# Nanobody design against a bacterial antibiotic biosynthesis monooxygenase domain protein

The target was a bacterial antibiotic biosynthesis monooxygenase domain protein. Its site ran from a helix through a loop into a strand.

Target sequence: MHNVGDILWPESFRWRVAMTVIISGYLDFENPEDVPKLIASARPHIEGALSEEGCIAYSWTEDHLTRGRIWVYEEWSSSETLSAHLKSHWYTDMAGHLASYSMKPGAVVKKYRVDLEEPVYDEDGNPRGDFFTADG

Starting nanobody (VHH): QVQLQESGGGLVQAGGSLRLSCAASGSTSSIWSMGWYRQAPGKQRELVAVIVDSYTSYADSVKGRFTISRDNAKNTVYLQMDSLRPEDTAVYYCNARTAGPVWEEYWGQGTQVTVSS

All structures and binding effects described here were computed, not measured. Residues are numbered sequentially along each chain, without an antibody numbering scheme.

In the starting model, the binder's Trp32 (CDR1), Leu47 (framework), and Val50, Val52 and Tyr55 (CDR2) covered the target helix, Tyr91 to Ser100. CDR3 followed the target's loop and strand, Tyr101 to Val108. Each step mutated the template, meaning the best design so far, beginning with the starting nanobody.

## 1. Asp53→Gln, Tyr55→His, Ser57→Phe

Together, Asp53→Gln, Tyr55→His and Ser57→Phe were predicted to weaken binding greatly. In the template's CDR2, Tyr55 lay against target Asp93 and Gly96, while Asp53 and Ser57 only grazed the helix. The variant could not be placed reliably. A bulky phenylalanine may have crowded target Ser100, but its effect was not isolated.

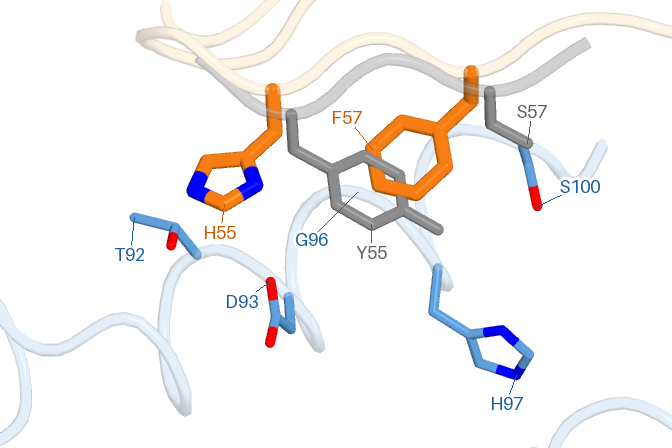
Tyr55→His and Ser57→Phe near target Asp93, Gly96 and Ser100, with old side chains gray, new ones orange and target residues blue. Throughout, dashed lines are the polar contacts of just the one model drawn; the text counts only contacts that most of the models share.

## 2. Ser33→Arg, Val50→Ile, Pro101→Val

With Ser33→Arg, Val50→Ile and Pro101→Val, predicted affinity fell sharply. Binder Val50 had rested on target Ala99 and Ser100, whereas the other mutated residues made only glancing contact. No dependable pose emerged, possibly because the larger side chains lacked room against the helix.

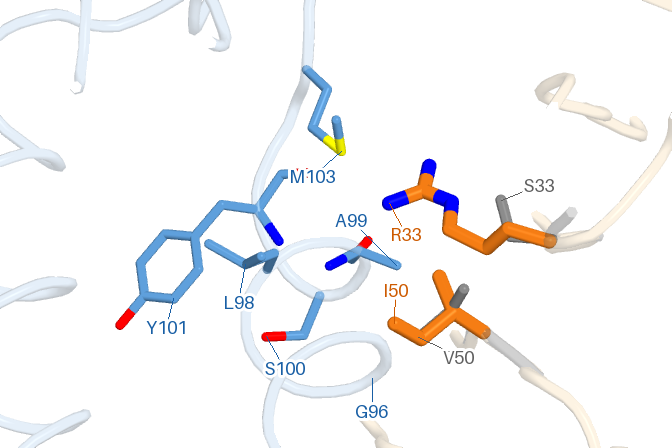
Val50→Ile and Ser33→Arg, overlaid on the template's pose, near target Ala99, Ser100 and Tyr101.

## 3. Tyr55→His, Val102→Phe, Trp103→Leu

The combination of Tyr55→His, Val102→Phe and Trp103→Leu was strongly disfavored by the calculation. Binder Val102 had contacted target Gly106. Binder Trp103 had packed against target Leu27, Met103 and Ala107, its backbone hydrogen-bonding to those of Gly106 and Ala107. Reshaping both side chains may have upset this strand pairing, although the pose was too uncertain to tell and His55 could also have contributed.

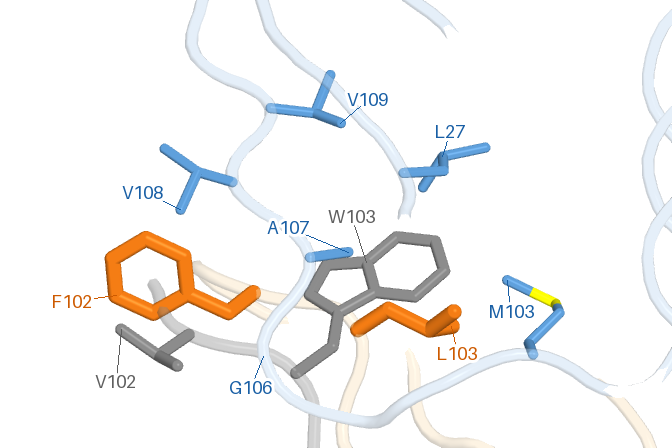
Trp103→Leu and Val102→Phe beside target Leu27, Met103, Gly106 and Ala107.

## 4. Tyr55→Asp, Ser57→Thr, Val102→Ala

A variant carrying Tyr55→Asp, Ser57→Thr and Val102→Ala was expected to be a much weaker binder. It had no reliable pose. Aspartate replaced a ring that had touched target Asp93, so charge repulsion was plausible, while alanine offered less surface to target Gly106.

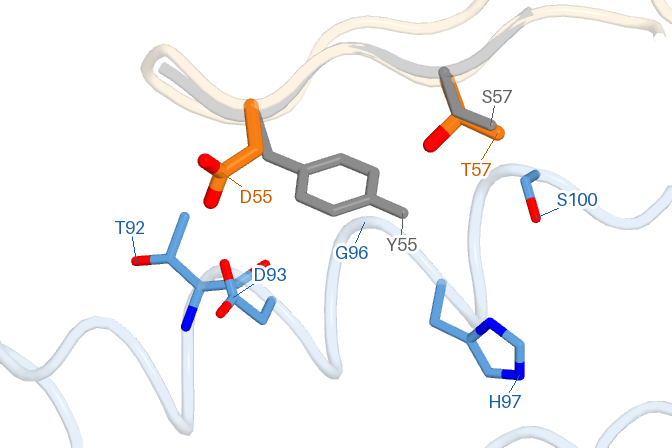
Tyr55→Asp and Ser57→Thr, overlaid on the template's pose, near target Asp93, Gly96 and Ser100.

## 5. Ser33→Arg

On its own, Ser33→Arg was predicted to impair binding severely. The serine had just brushed target Ala99, and with arginine no convincing complex formed. Light contact need not mean spare room, and the long, charged chain probably did not fit. This mutation alone could have accounted for step 2.

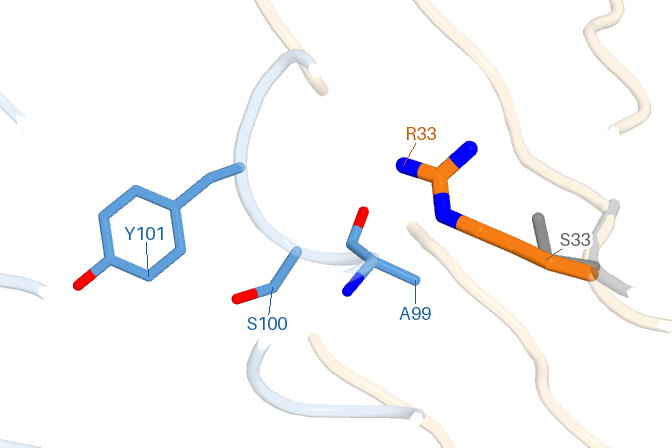
Ser33→Arg, overlaid on the template's pose, beside target Ala99, Ser100 and Tyr101.

## 6. Ser33→Gly, Val50→Ala, Val52→Ile

After Ser33→Gly, Val50→Ala and Val52→Ile, predicted affinity fell steeply. The binder's valines had covered target Ala95, Gly96, Ala99 and Ser100, a helix face of small residues. Shrinking one valine while enlarging the other may have spoiled a close fit, and glycine may have loosened CDR1, but no trustworthy pose was available to check.

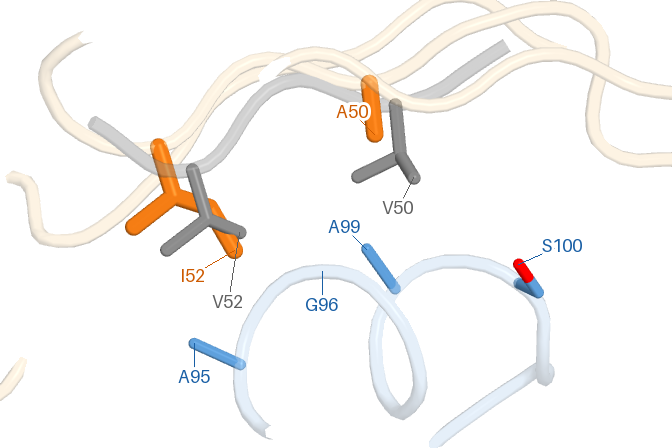
Val52→Ile and Val50→Ala facing target Ala95, Gly96, Ala99 and Ser100.

## 7. Tyr55→Phe

Tyr55→Phe left predicted affinity about the same and was not carried forward. The ring kept its contact with target Gly96 but lost that with Asp93, suggesting that the tyrosine hydroxyl contributed little.

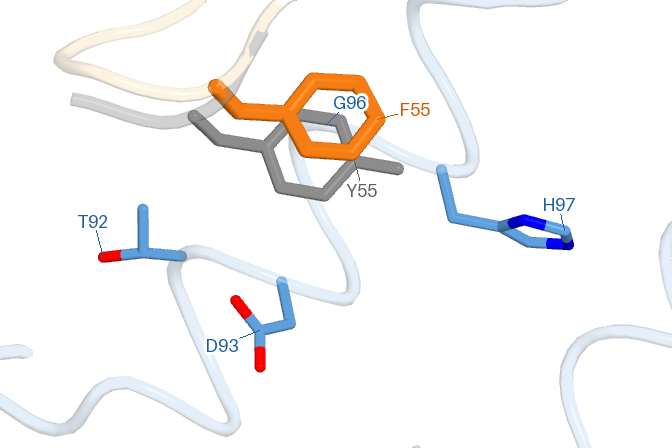
Tyr55→Phe near target Asp93 and Gly96.

## 8. Trp32→Met

Trp32→Met was predicted to weaken binding. The tryptophan had hydrogen-bonded to target Tyr91 and covered Ala95, Ala99 and Met103, whereas methionine scarcely reached Tyr91. Binder Tyr55 gained contact with target His97, and binder Arg97 a hydrogen bond to the target's Met103 backbone, but these apparently could not replace the broad indole ring.

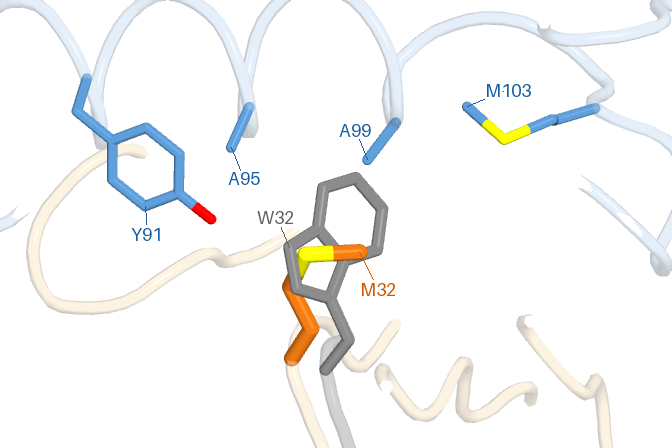
Trp32→Met among target Tyr91, Ala95, Ala99 and Met103.

## 9. Val52→Ile, Arg97→Ser, Val102→Ile

Combining Val52→Ile, Arg97→Ser and Val102→Ile was heavily disfavored by the calculation. Binder Arg97 had hydrogen-bonded to the backbone of target Ala99 and leaned on Met103. Serine was probably too short to do either, though the pose was unresolved and the larger isoleucines might have shared the blame.

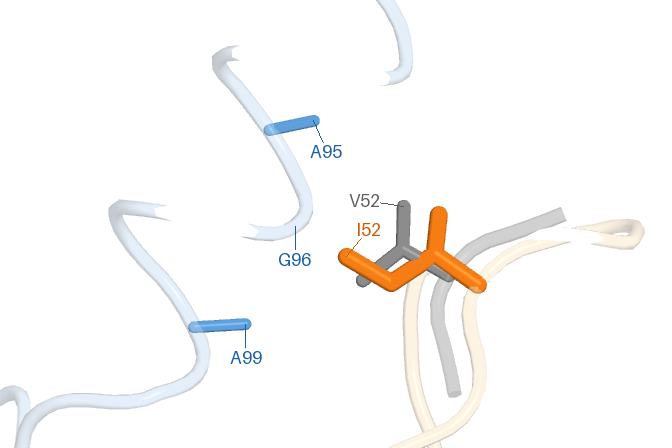
Val52→Ile beside target Ala95, Gly96 and Ala99.

## 10. Glu105→Leu

The Glu105→Leu variant was expected to be a weaker binder. Leucine lay against target Pro105 as glutamate had, while binder Tyr55 lost contact with target Asp93. The hydrophobic side chain gained no new partner, but the contacts did not clearly explain the decline.

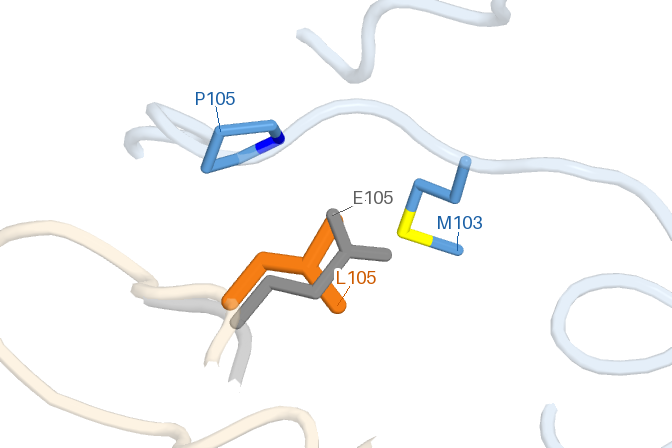
Glu105→Leu near target Met103 and Pro105.

## 11. Glu105→Gln

Glu105→Gln was predicted to strengthen binding, and this variant became the template. Glutamine stayed against target Pro105 and added a hydrogen bond to the backbone of target Met103. Unlike a carboxylate or leucine, its amide can donate to a backbone carbonyl, which may explain why merely removing the charge in step 10 had not helped.

Elsewhere, binder Arg97 gained packing against target Ala99. Binder Trp32 lost its hydrogen bond to target Tyr91, and binder Val52 and Tyr55 lost contact with target Ala95 and Asp93, respectively.

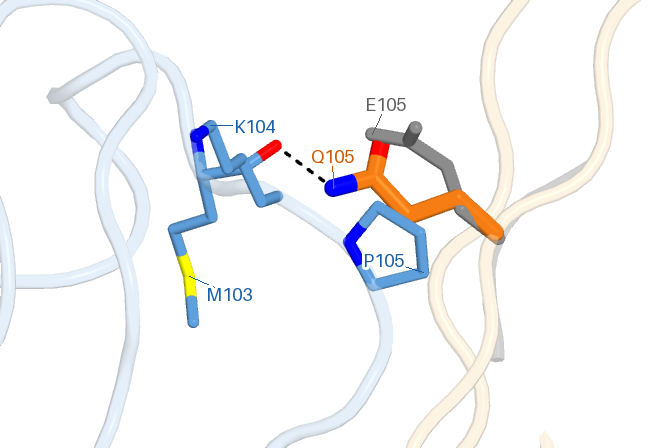
Glu105→Gln near target Met103, Lys104 and Pro105.

## 12. Met34→Val, Tyr55→Gln, Thr98→Val

With Met34→Val, Tyr55→Gln and Thr98→Val, predicted affinity rose, and all three joined Gln105 in the template. Binder Gln55 kept the contact with target Gly96 and hydrogen-bonded to Asp93, an acid well suited to an amide donor. Binder Val52 shifted from target Gly96 to Ala99, while binder Val50 and Trp103 lost their packing against target Ser100 and Leu27, respectively.

The new hydrogen bond was a plausible cause. However, binder positions 34 and 98, which had no lasting target contact before or after, could have helped by shaping the loops.

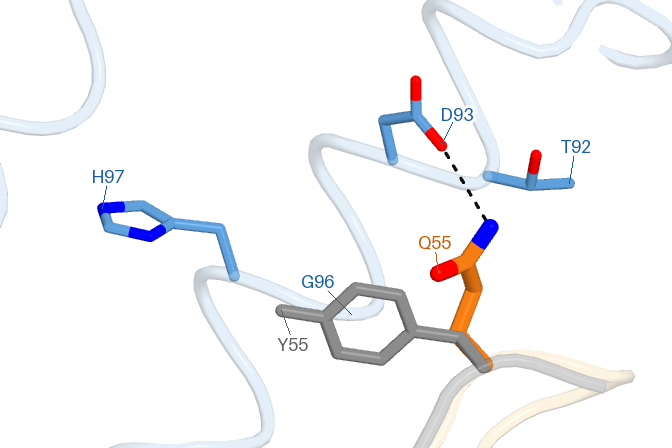
Tyr55→Gln near target Asp93 and Gly96.

## 13. Trp32→Asn

Trp32→Asn was predicted to impair binding greatly. The template's tryptophan covered target Ala95 and Ala99, and the variant found no credible pose. As with methionine in step 8, lost nonpolar surface was the likely reason.

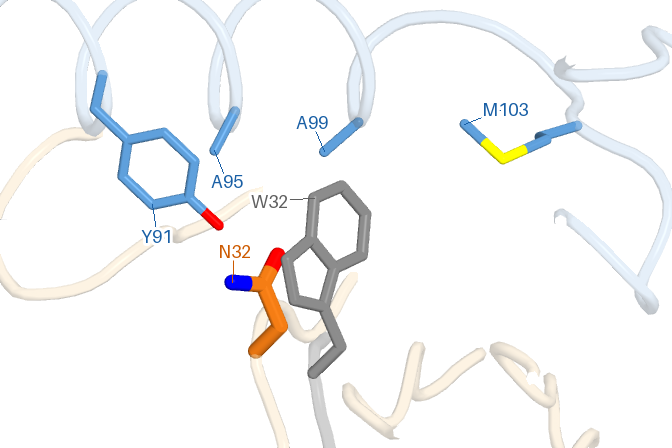
Trp32→Asn among target Tyr91, Ala95, Ala99 and Met103.

## 14. Val102→Ala

Val102→Ala made predicted affinity fall sharply. The valine had sat against target Gly106 and Val108, and trimming it left the complex poorly defined. Its branched side chain probably steadied CDR3 on the strand, so the same mutation may have contributed in step 4.

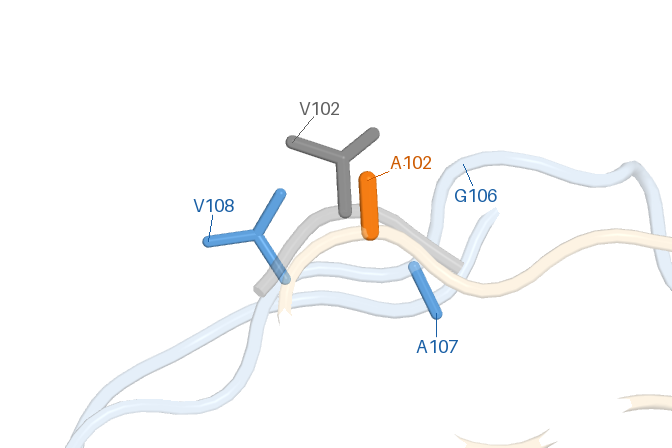
Val102→Ala beside target Gly106, Ala107 and Val108.

## 15. Trp32→Gly, Val50→Leu, Gln105→Val

The variant with Trp32→Gly, Val50→Leu and Gln105→Val was expected to be a far weaker binder. It lacked both the ring that had covered target Ala95 and Ala99 and the amide that had bonded to target Met103, and it could not be placed with confidence. Either loss, or crowding by leucine, could have been responsible.

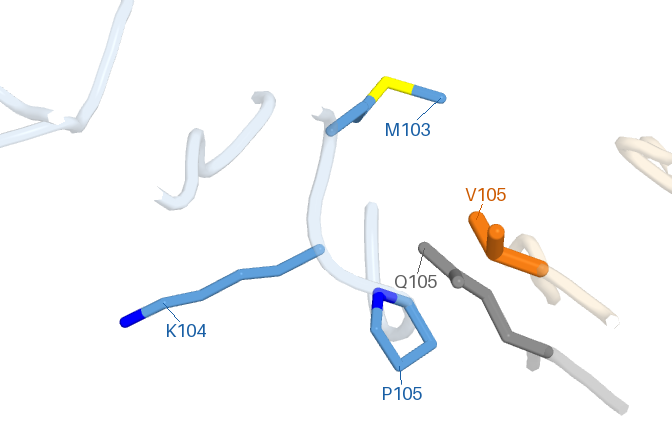
Gln105→Val near target Met103, Lys104 and Pro105.

## 16. Val50→Leu, Ser57→Gly, Val102→Leu

Val50→Leu, Ser57→Gly and Val102→Leu together were strongly disfavored by the calculation. Binder Val50 had touched target Ala99, and binder Val102 had touched target Gly106 and Val108, while the serine only skimmed the helix. Longer leucines may have held the surfaces apart, but no reliable pose showed this.

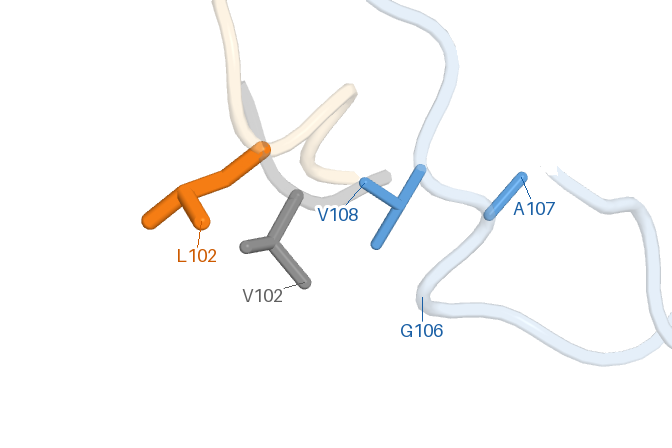
Val102→Leu beside target Gly106, Ala107 and Val108.

## The final design and what the target wants

The best design came from step 12 and carried Met34→Val, Tyr55→Gln, Thr98→Val and Glu105→Gln. It was expected to be a much stronger binder than the starting nanobody, and its interface was modelled with confidence.

Final sequence: QVQLQESGGGLVQAGGSLRLSCAASGSTSSIWSVGWYRQAPGKQRELVAVIVDSQTSYADSVKGRFTISRDNAKNTVYLQMDSLRPEDTAVYYCNARVAGPVWEQYWGQGTQVTVSS

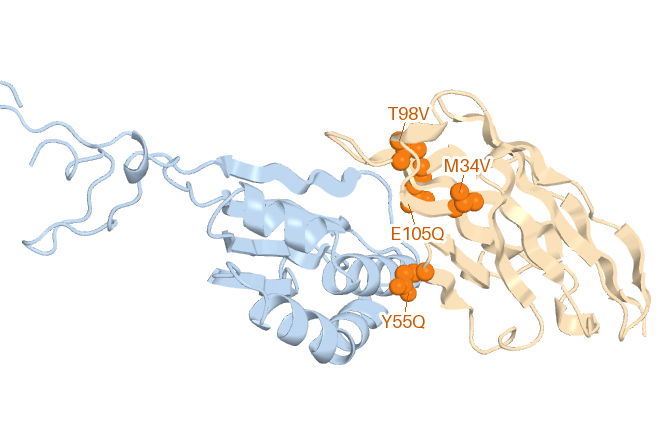
The final complex, with the target pale blue, the binder pale orange and side chains that differ from the start as orange spheres.

Against the target helix, the predictions favored a broad aromatic ring at binder position 32 and a small residue at 33. The binder's compact Val50 and Val52 also covered this face, though neither was mutated alone. At binder position 55, phenylalanine matched tyrosine, and the best design used glutamine to reach target Asp93.

Along the target's loop and strand, the predictions favored backbone hydrogen bonds and close packing. Binder Gln105 supplied a neutral amide for target Met103, and binder Val102 a branched side chain for the strand. Binder Arg97 reached the backbones of target Ala99 and Tyr101, while binder Trp103 paired its backbone with target Gly106 and Ala107. In the unmutated framework, Tyr37 hydrogen-bonded to target Ser102, and binder Leu47 lay against target Ser100 and Tyr101.

The clearest binder changes to avoid, according to the predictions, were shrinking Trp32 or Val102, placing arginine at 33 and placing leucine at 105. Larger residues at 50, 52 or 102, an acid at 55, and replacement of Arg97 or Trp103 were disfavored too, but were tested only alongside other mutations.